Q: A glutamate on a helix of the target, a PqqD family protein, sits among aromatic, aliphatic and charged side chains of an antibody Fv. What does the rest of the interface look like?

The target sequence is: MQPDCKRVYKRVEGVEFNETHDGMLVYDETGEKVHFVNLTASAILELCDGETDVEDMTNIMQEAFDLPAPPVEEVNECVTVLLSQGLIRVCGQS

The starting Fv is: VH: QVQLQQPGAEVVKPGASVRLSCKASGYLFRYFIMNWVKQRPGQGLEWIGNIYALLGIINHNEKFKSKATLTADTSSSTAYMQLSSLTSDDSAVYYCARSSRFAPQFRYWGQGTTLTVSS VL: DVQMTQSPASLSVSVGETVTITCRASENVYNYVAWYQQKQGKSPQLLVYAGSKLAAGVPSRFSGSGSGTQYSLKINSLQSEDFGSYYCQHYYNGVFTFGSGTKLEIK

A: That glutamate, target E46, meets heavy Y52, L55, R101 and F102. Heavy L28, Y31 and F32 cover target L47, I60, E63 and A64, heavy-chain arginines pair with acidic side chains, and light-chain tyrosines gather around target H21. Every structure and binding effect here is computed, with nothing measured. Numbering runs sequentially along each chain, and the parent is the best design so far.

Q: What does heavy F32G+Y52H do?

A: It is predicted to be highly damaging. In the parent, heavy F32 in CDR-H1 rests against target E63 and A64, and heavy Y52 in CDR-H2 hydrogen-bonds to target E46. The mutant cannot be placed reliably. Glycine probably leaves a hollow and histidine may not reach the glutamate, but their effects cannot be separated.

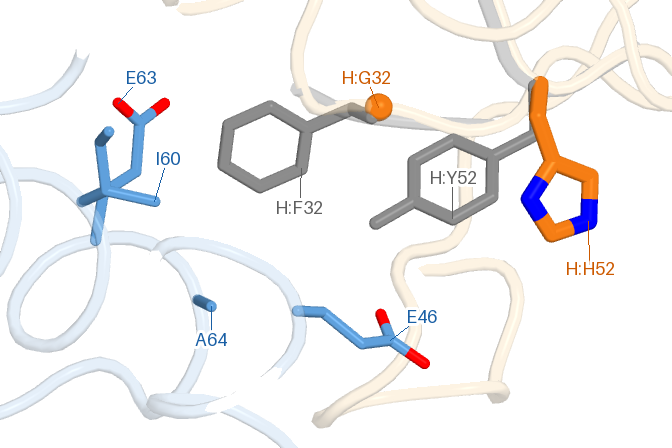
Heavy F32G+Y52H is overlaid on the parent's pose near target E46, E63 and A64, with old side chains gray, new ones orange and target residues blue. Each close-up shows one of several predicted models, with close polar atoms joined by dashes; the text follows the consensus of the predictions, so the two can differ.

Q: And heavy R101Y + light Y30L?

A: This mutant scores far below the parent. Heavy R101 in CDR-H3 forms a salt bridge with target E46, while light Y30 in CDR-L1 leans on target H21. No dependable binding mode emerges afterward, plausibly because tyrosine lacks the charge and leucine lacks the flat ring.

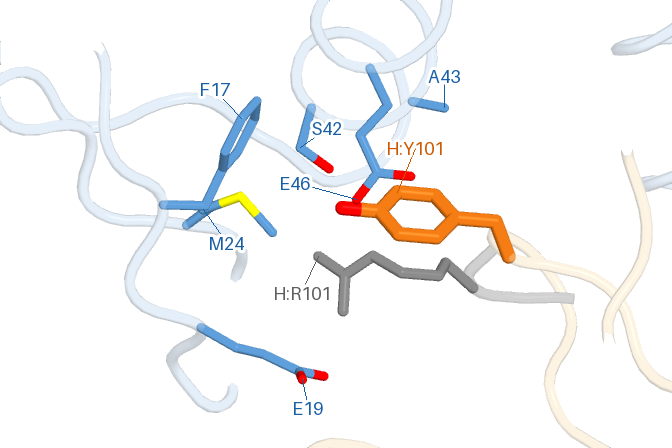
Heavy R101Y is overlaid on the parent's pose beside target E19, M24 and E46.

Q: What about heavy R101S+F102V?

A: The pair is predicted to destabilize the complex severely. Serine cannot keep the salt bridge to target E46, and valine is much smaller than heavy F102, which lies against target A43, E46 and F65. The new contacts are uncertain, but losing charge and bulk together is a likely cause.

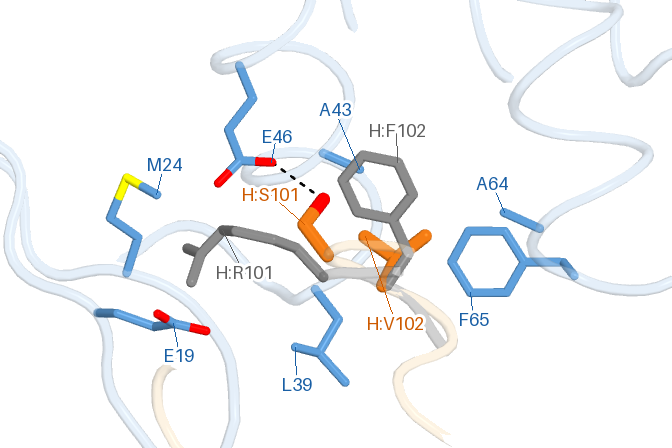
Heavy R101S+F102V appears with target A43, E46 and F65.

Q: How does heavy L54Y+Q105R fare?

A: It scores above the parent and replaces it. Heavy L54 in CDR-H2 only grazes the surface, whereas tyrosine lies against target L47 and D49 and hydrogen-bonds to D49 and the E46 backbone. In CDR-H3, heavy Q105 has no lasting partner, but arginine pairs with target D66. Heavy Y27 also gains contact with target E63, while heavy R30 loses its salt bridges to target D49 and E51. Either change could supply the benefit.

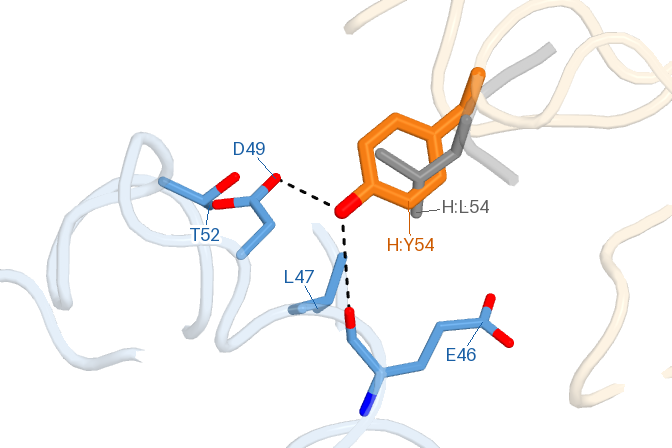
Heavy L54Y is shown with target E46, L47, D49 and T52.

Q: What happens with light G94K?

A: The change is predicted to be advantageous and is carried forward. The CDR-L3 glycine makes no steady contact, and lysine just brushes target E19. Elsewhere, heavy R101 gains a salt bridge to target E19, heavy Y54 settles against target E46, and heavy A103 meets target F65. These adjustments may contribute, along with the extra positive charge near an acid.

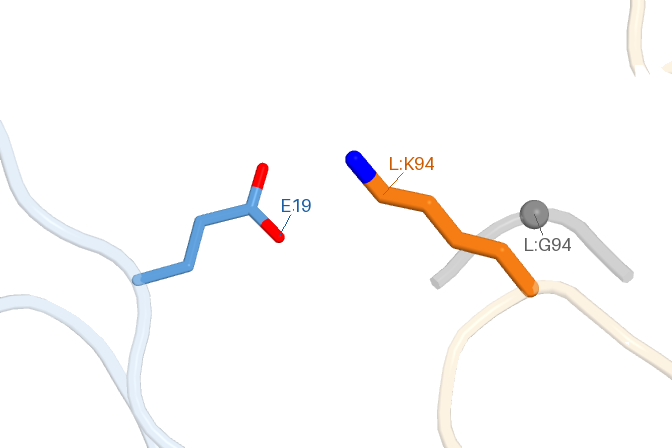
Light G94K is shown beside target E19.

Q: And heavy S100A + light Y32A?

A: This mutant scores above the parent, so both changes stay. Heavy position 100 touches target A64 as either serine or alanine. Light Y32 gives up its packing and hydrogen bond with target H21, and alanine replaces neither. Heavy F102 gains target L39, while heavy Y54 loses its packing against target E46. The contacts do not readily explain the improvement.

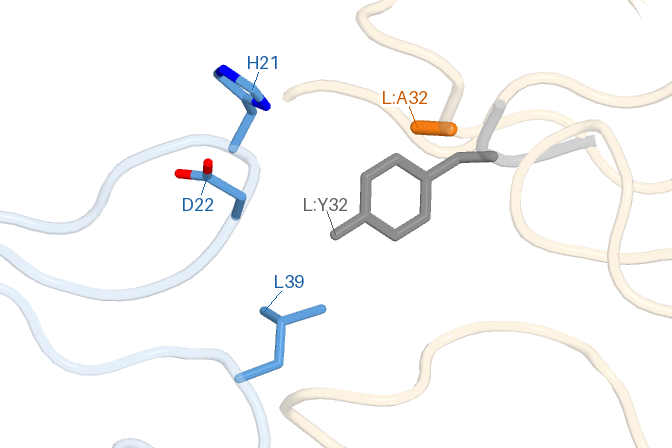
Light Y32A appears with target H21, D22 and L39.

Q: What comes of heavy F32L+A103D?

A: Strong destabilization is predicted. Heavy F32 spans target I60, E63 and A64 in the parent, and heavy A103 touches target F65. The mutant has no trustworthy pose. Leucine may cover the helix less well, and aspartate would bring negative charge against a hydrophobic ring on an already acidic surface.

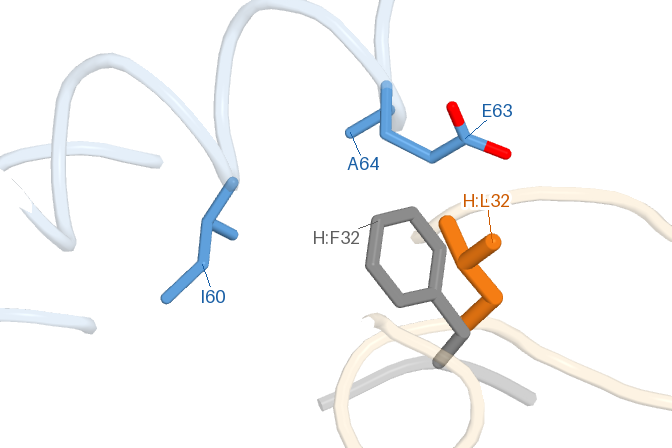
Heavy F32L is shown with target I60, E63 and A64.

Q: How about heavy Y54A+R101F?

A: It scores far below the parent. Alanine cannot make the tyrosine's hydrogen bonds to target D49 and the E46 backbone, and phenylalanine cannot form the arginine's salt bridges to target E19 and E46. Either loss might explain why the Fv finds no convincing position.

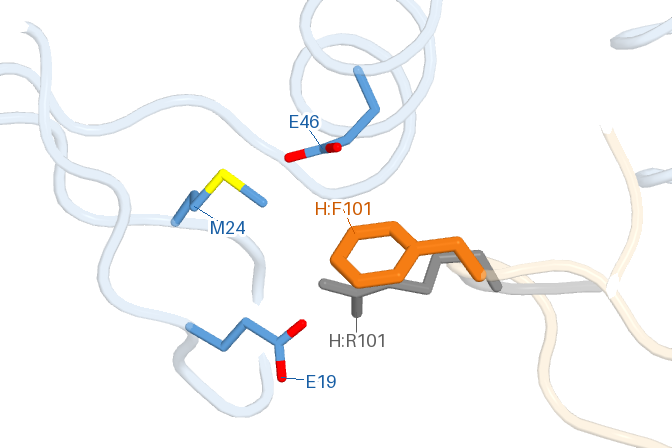
Heavy R101F appears with target E19, M24 and E46.

Q: What does heavy L28P+Y54K do?

A: It is predicted to be tolerated, scoring about level with the parent, which stays. Proline retains little of heavy L28's contact with target I60. Lysine loses the tyrosine's packing but keeps the hydrogen bond to the target E46 backbone and forms a salt bridge with target D49. Charge pairing may make up for the missing ring.

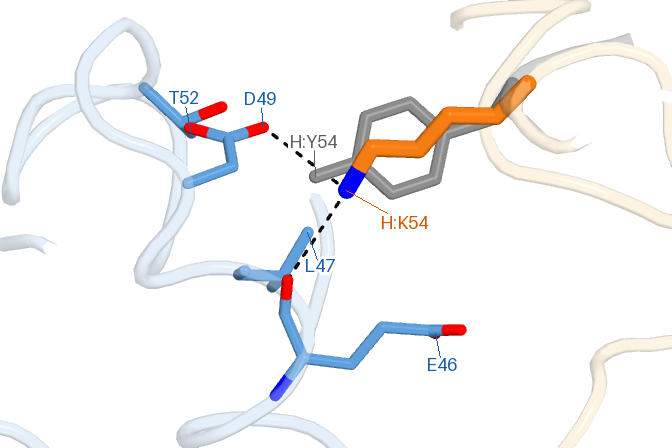
Heavy Y54K is drawn with target E46, L47, D49 and T52.

Q: And heavy R101K + light Y30S?

A: This pair is predicted to be damaging. Lysine keeps the salt bridges to target E19 and E46, and serine still touches target H21, adding a backbone hydrogen bond. Heavy Y54 even regains packing against target E46, so the contacts offer no clear explanation. Arginine's broad charged group or tyrosine's larger surface may fit better.

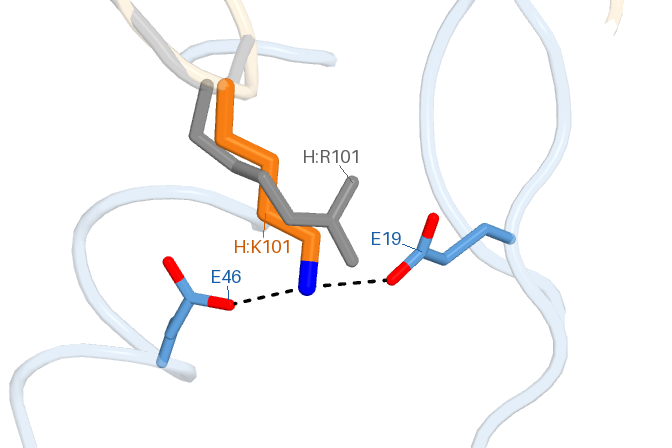
Heavy R101K is shown with target E19 and E46.

Q: What is the prediction for heavy Y27P+R98N?

A: The mutant scores far below the parent. Heavy Y27 and R98 both lie against target E63, with the arginine forming a salt bridge. The mutant's placement is unresolved, but asparagine is short and neutral, and proline could distort CDR-H1 as well as removing an aromatic contact.

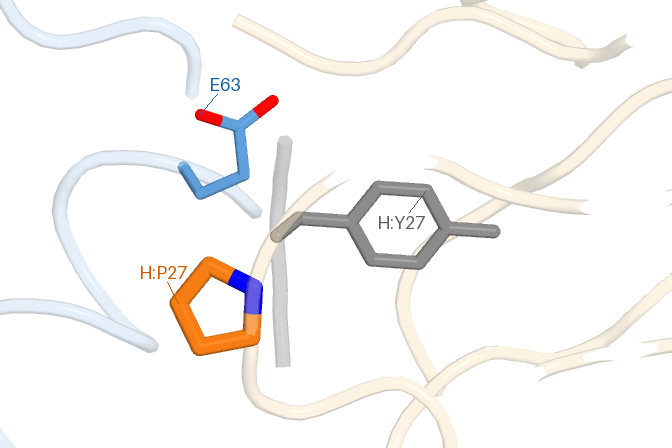
Heavy Y27P is overlaid on the parent's pose beside target E63.

Q: How does heavy R30T+Y54R compare?

A: It is predicted to be neutral, and the parent is retained. Heavy R30 only skims target E51, so threonine's lack of contact probably costs little. Arginine at heavy 54 keeps the backbone hydrogen bond and trades the ring's packing for salt bridges to target E46 and D49. Heavy Y52 gains packing against target E46, while heavy Y27 leaves target E63.

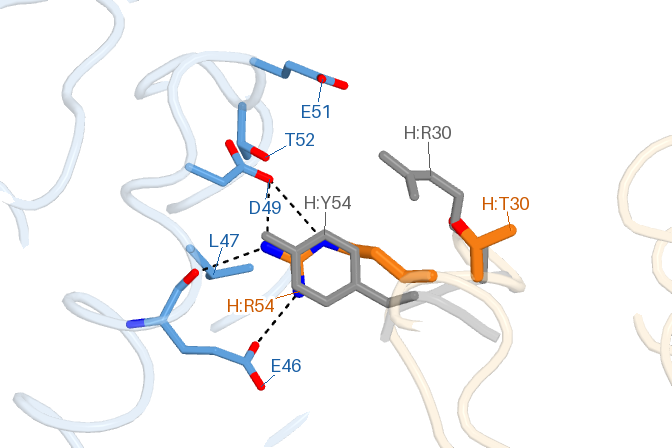
Heavy R30T+Y54R appears with target E46, D49 and E51.

Q: What about heavy F32Y+F102R?

A: These changes are predicted to be very damaging. In the parent, heavy F102 nestles among target L39, S42, A43 and E46, and heavy F32 covers target I60, E63 and A64. No reliable pose remains. Burying a charge in the first patch or a hydroxyl in the second may be costly, despite the nearby acids.

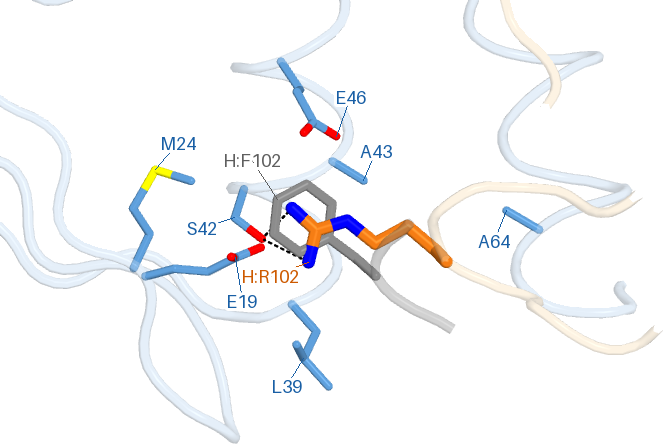
Heavy F102R is shown with target L39, S42, A43 and E46.

Q: And heavy L28I+F102H?

A: It scores far below the parent. Isoleucine keeps the leucine's contact with target I60. Histidine still touches target S42 and A43, but loses L39 and exchanges packing against E46 for a hydrogen bond. That suggests a need for a nonpolar ring at heavy 102, although the change is not isolated.

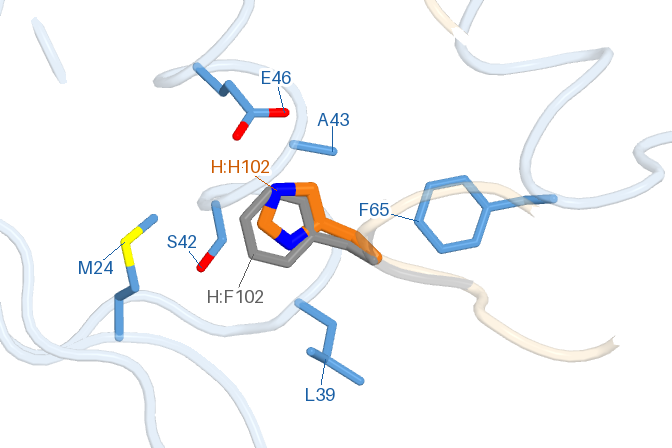
Heavy F102H is drawn with target L39, S42, A43 and E46.

Q: What happens with heavy A103P+R105Q?

A: The pair is predicted to destabilize the complex greatly. Proline preserves the contact with target F65, but the return to glutamine removes a salt bridge to target D66. Packing also disappears between heavy Y27 and target E63, heavy F102 and target E46, and heavy R107 and target D66. Lost charge, a constrained CDR-H3, or both could be responsible.

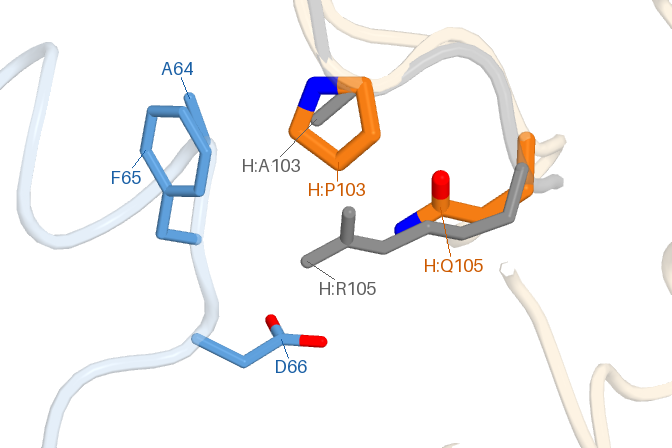
Heavy A103P+R105Q appears with target A64, F65 and D66.

Q: Which design comes out best overall?

A: The one carrying heavy L54Y+S100A+Q105R and light Y32A+G94K. It scores far above the start, and its interface is confidently modelled, with light K94 now forming a salt bridge to target E19.

Its sequence is: VH: QVQLQQPGAEVVKPGASVRLSCKASGYLFRYFIMNWVKQRPGQGLEWIGNIYAYLGIINHNEKFKSKATLTADTSSSTAYMQLSSLTSDDSAVYYCARSARFAPRFRYWGQGTTLTVSS VL: DVQMTQSPASLSVSVGETVTITCRASENVYNAVAWYQQKQGKSPQLLVYAGSKLAAGVPSRFSGSGSGTQYSLKINSLQSEDFGSYYCQHYYNKVFTFGSGTKLEIK

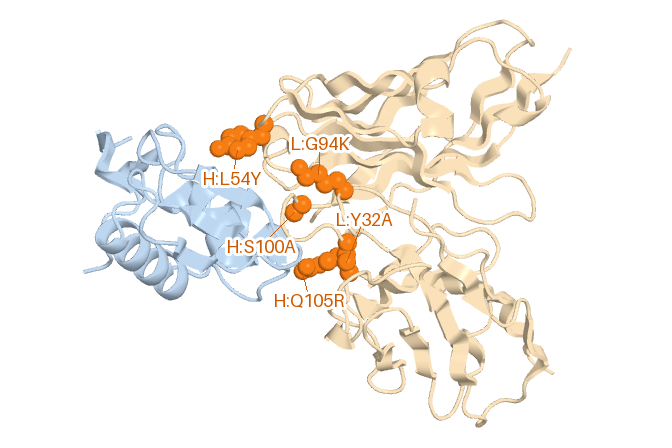
The whole final complex shows the target in pale blue, the Fv in pale orange and side chains that differ from the start as orange spheres.

Q: So what does this target want from a binder?

A: The predictions favor nonpolar rings against its helices, surrounded by positive charge. Phenylalanine suits heavy 32, over target I60 and A64, and heavy 102, beside target L39 and A43. Heavy R98 pairs with target E63, heavy R101 with target E19 and E46, heavy R105 and R107 with target D66, and light K94 with target E19. Heavy 54 accepts a long hydrogen-bond donor, whether tyrosine, lysine or arginine, while heavy R30 and light Y32 appear dispensable.

Mutants that replace either phenylalanine, remove the charge at heavy 98, 101 or 105, or put aspartate or proline at heavy 103 all score poorly, and even the one with lysine at heavy 101 falls short. Those warnings come from paired changes, so the blame on any one position is an inference. The predictions favor keeping the rings and CDR-H3 arginines, and adding positive charge where it can reach an acid without displacing hydrophobic packing.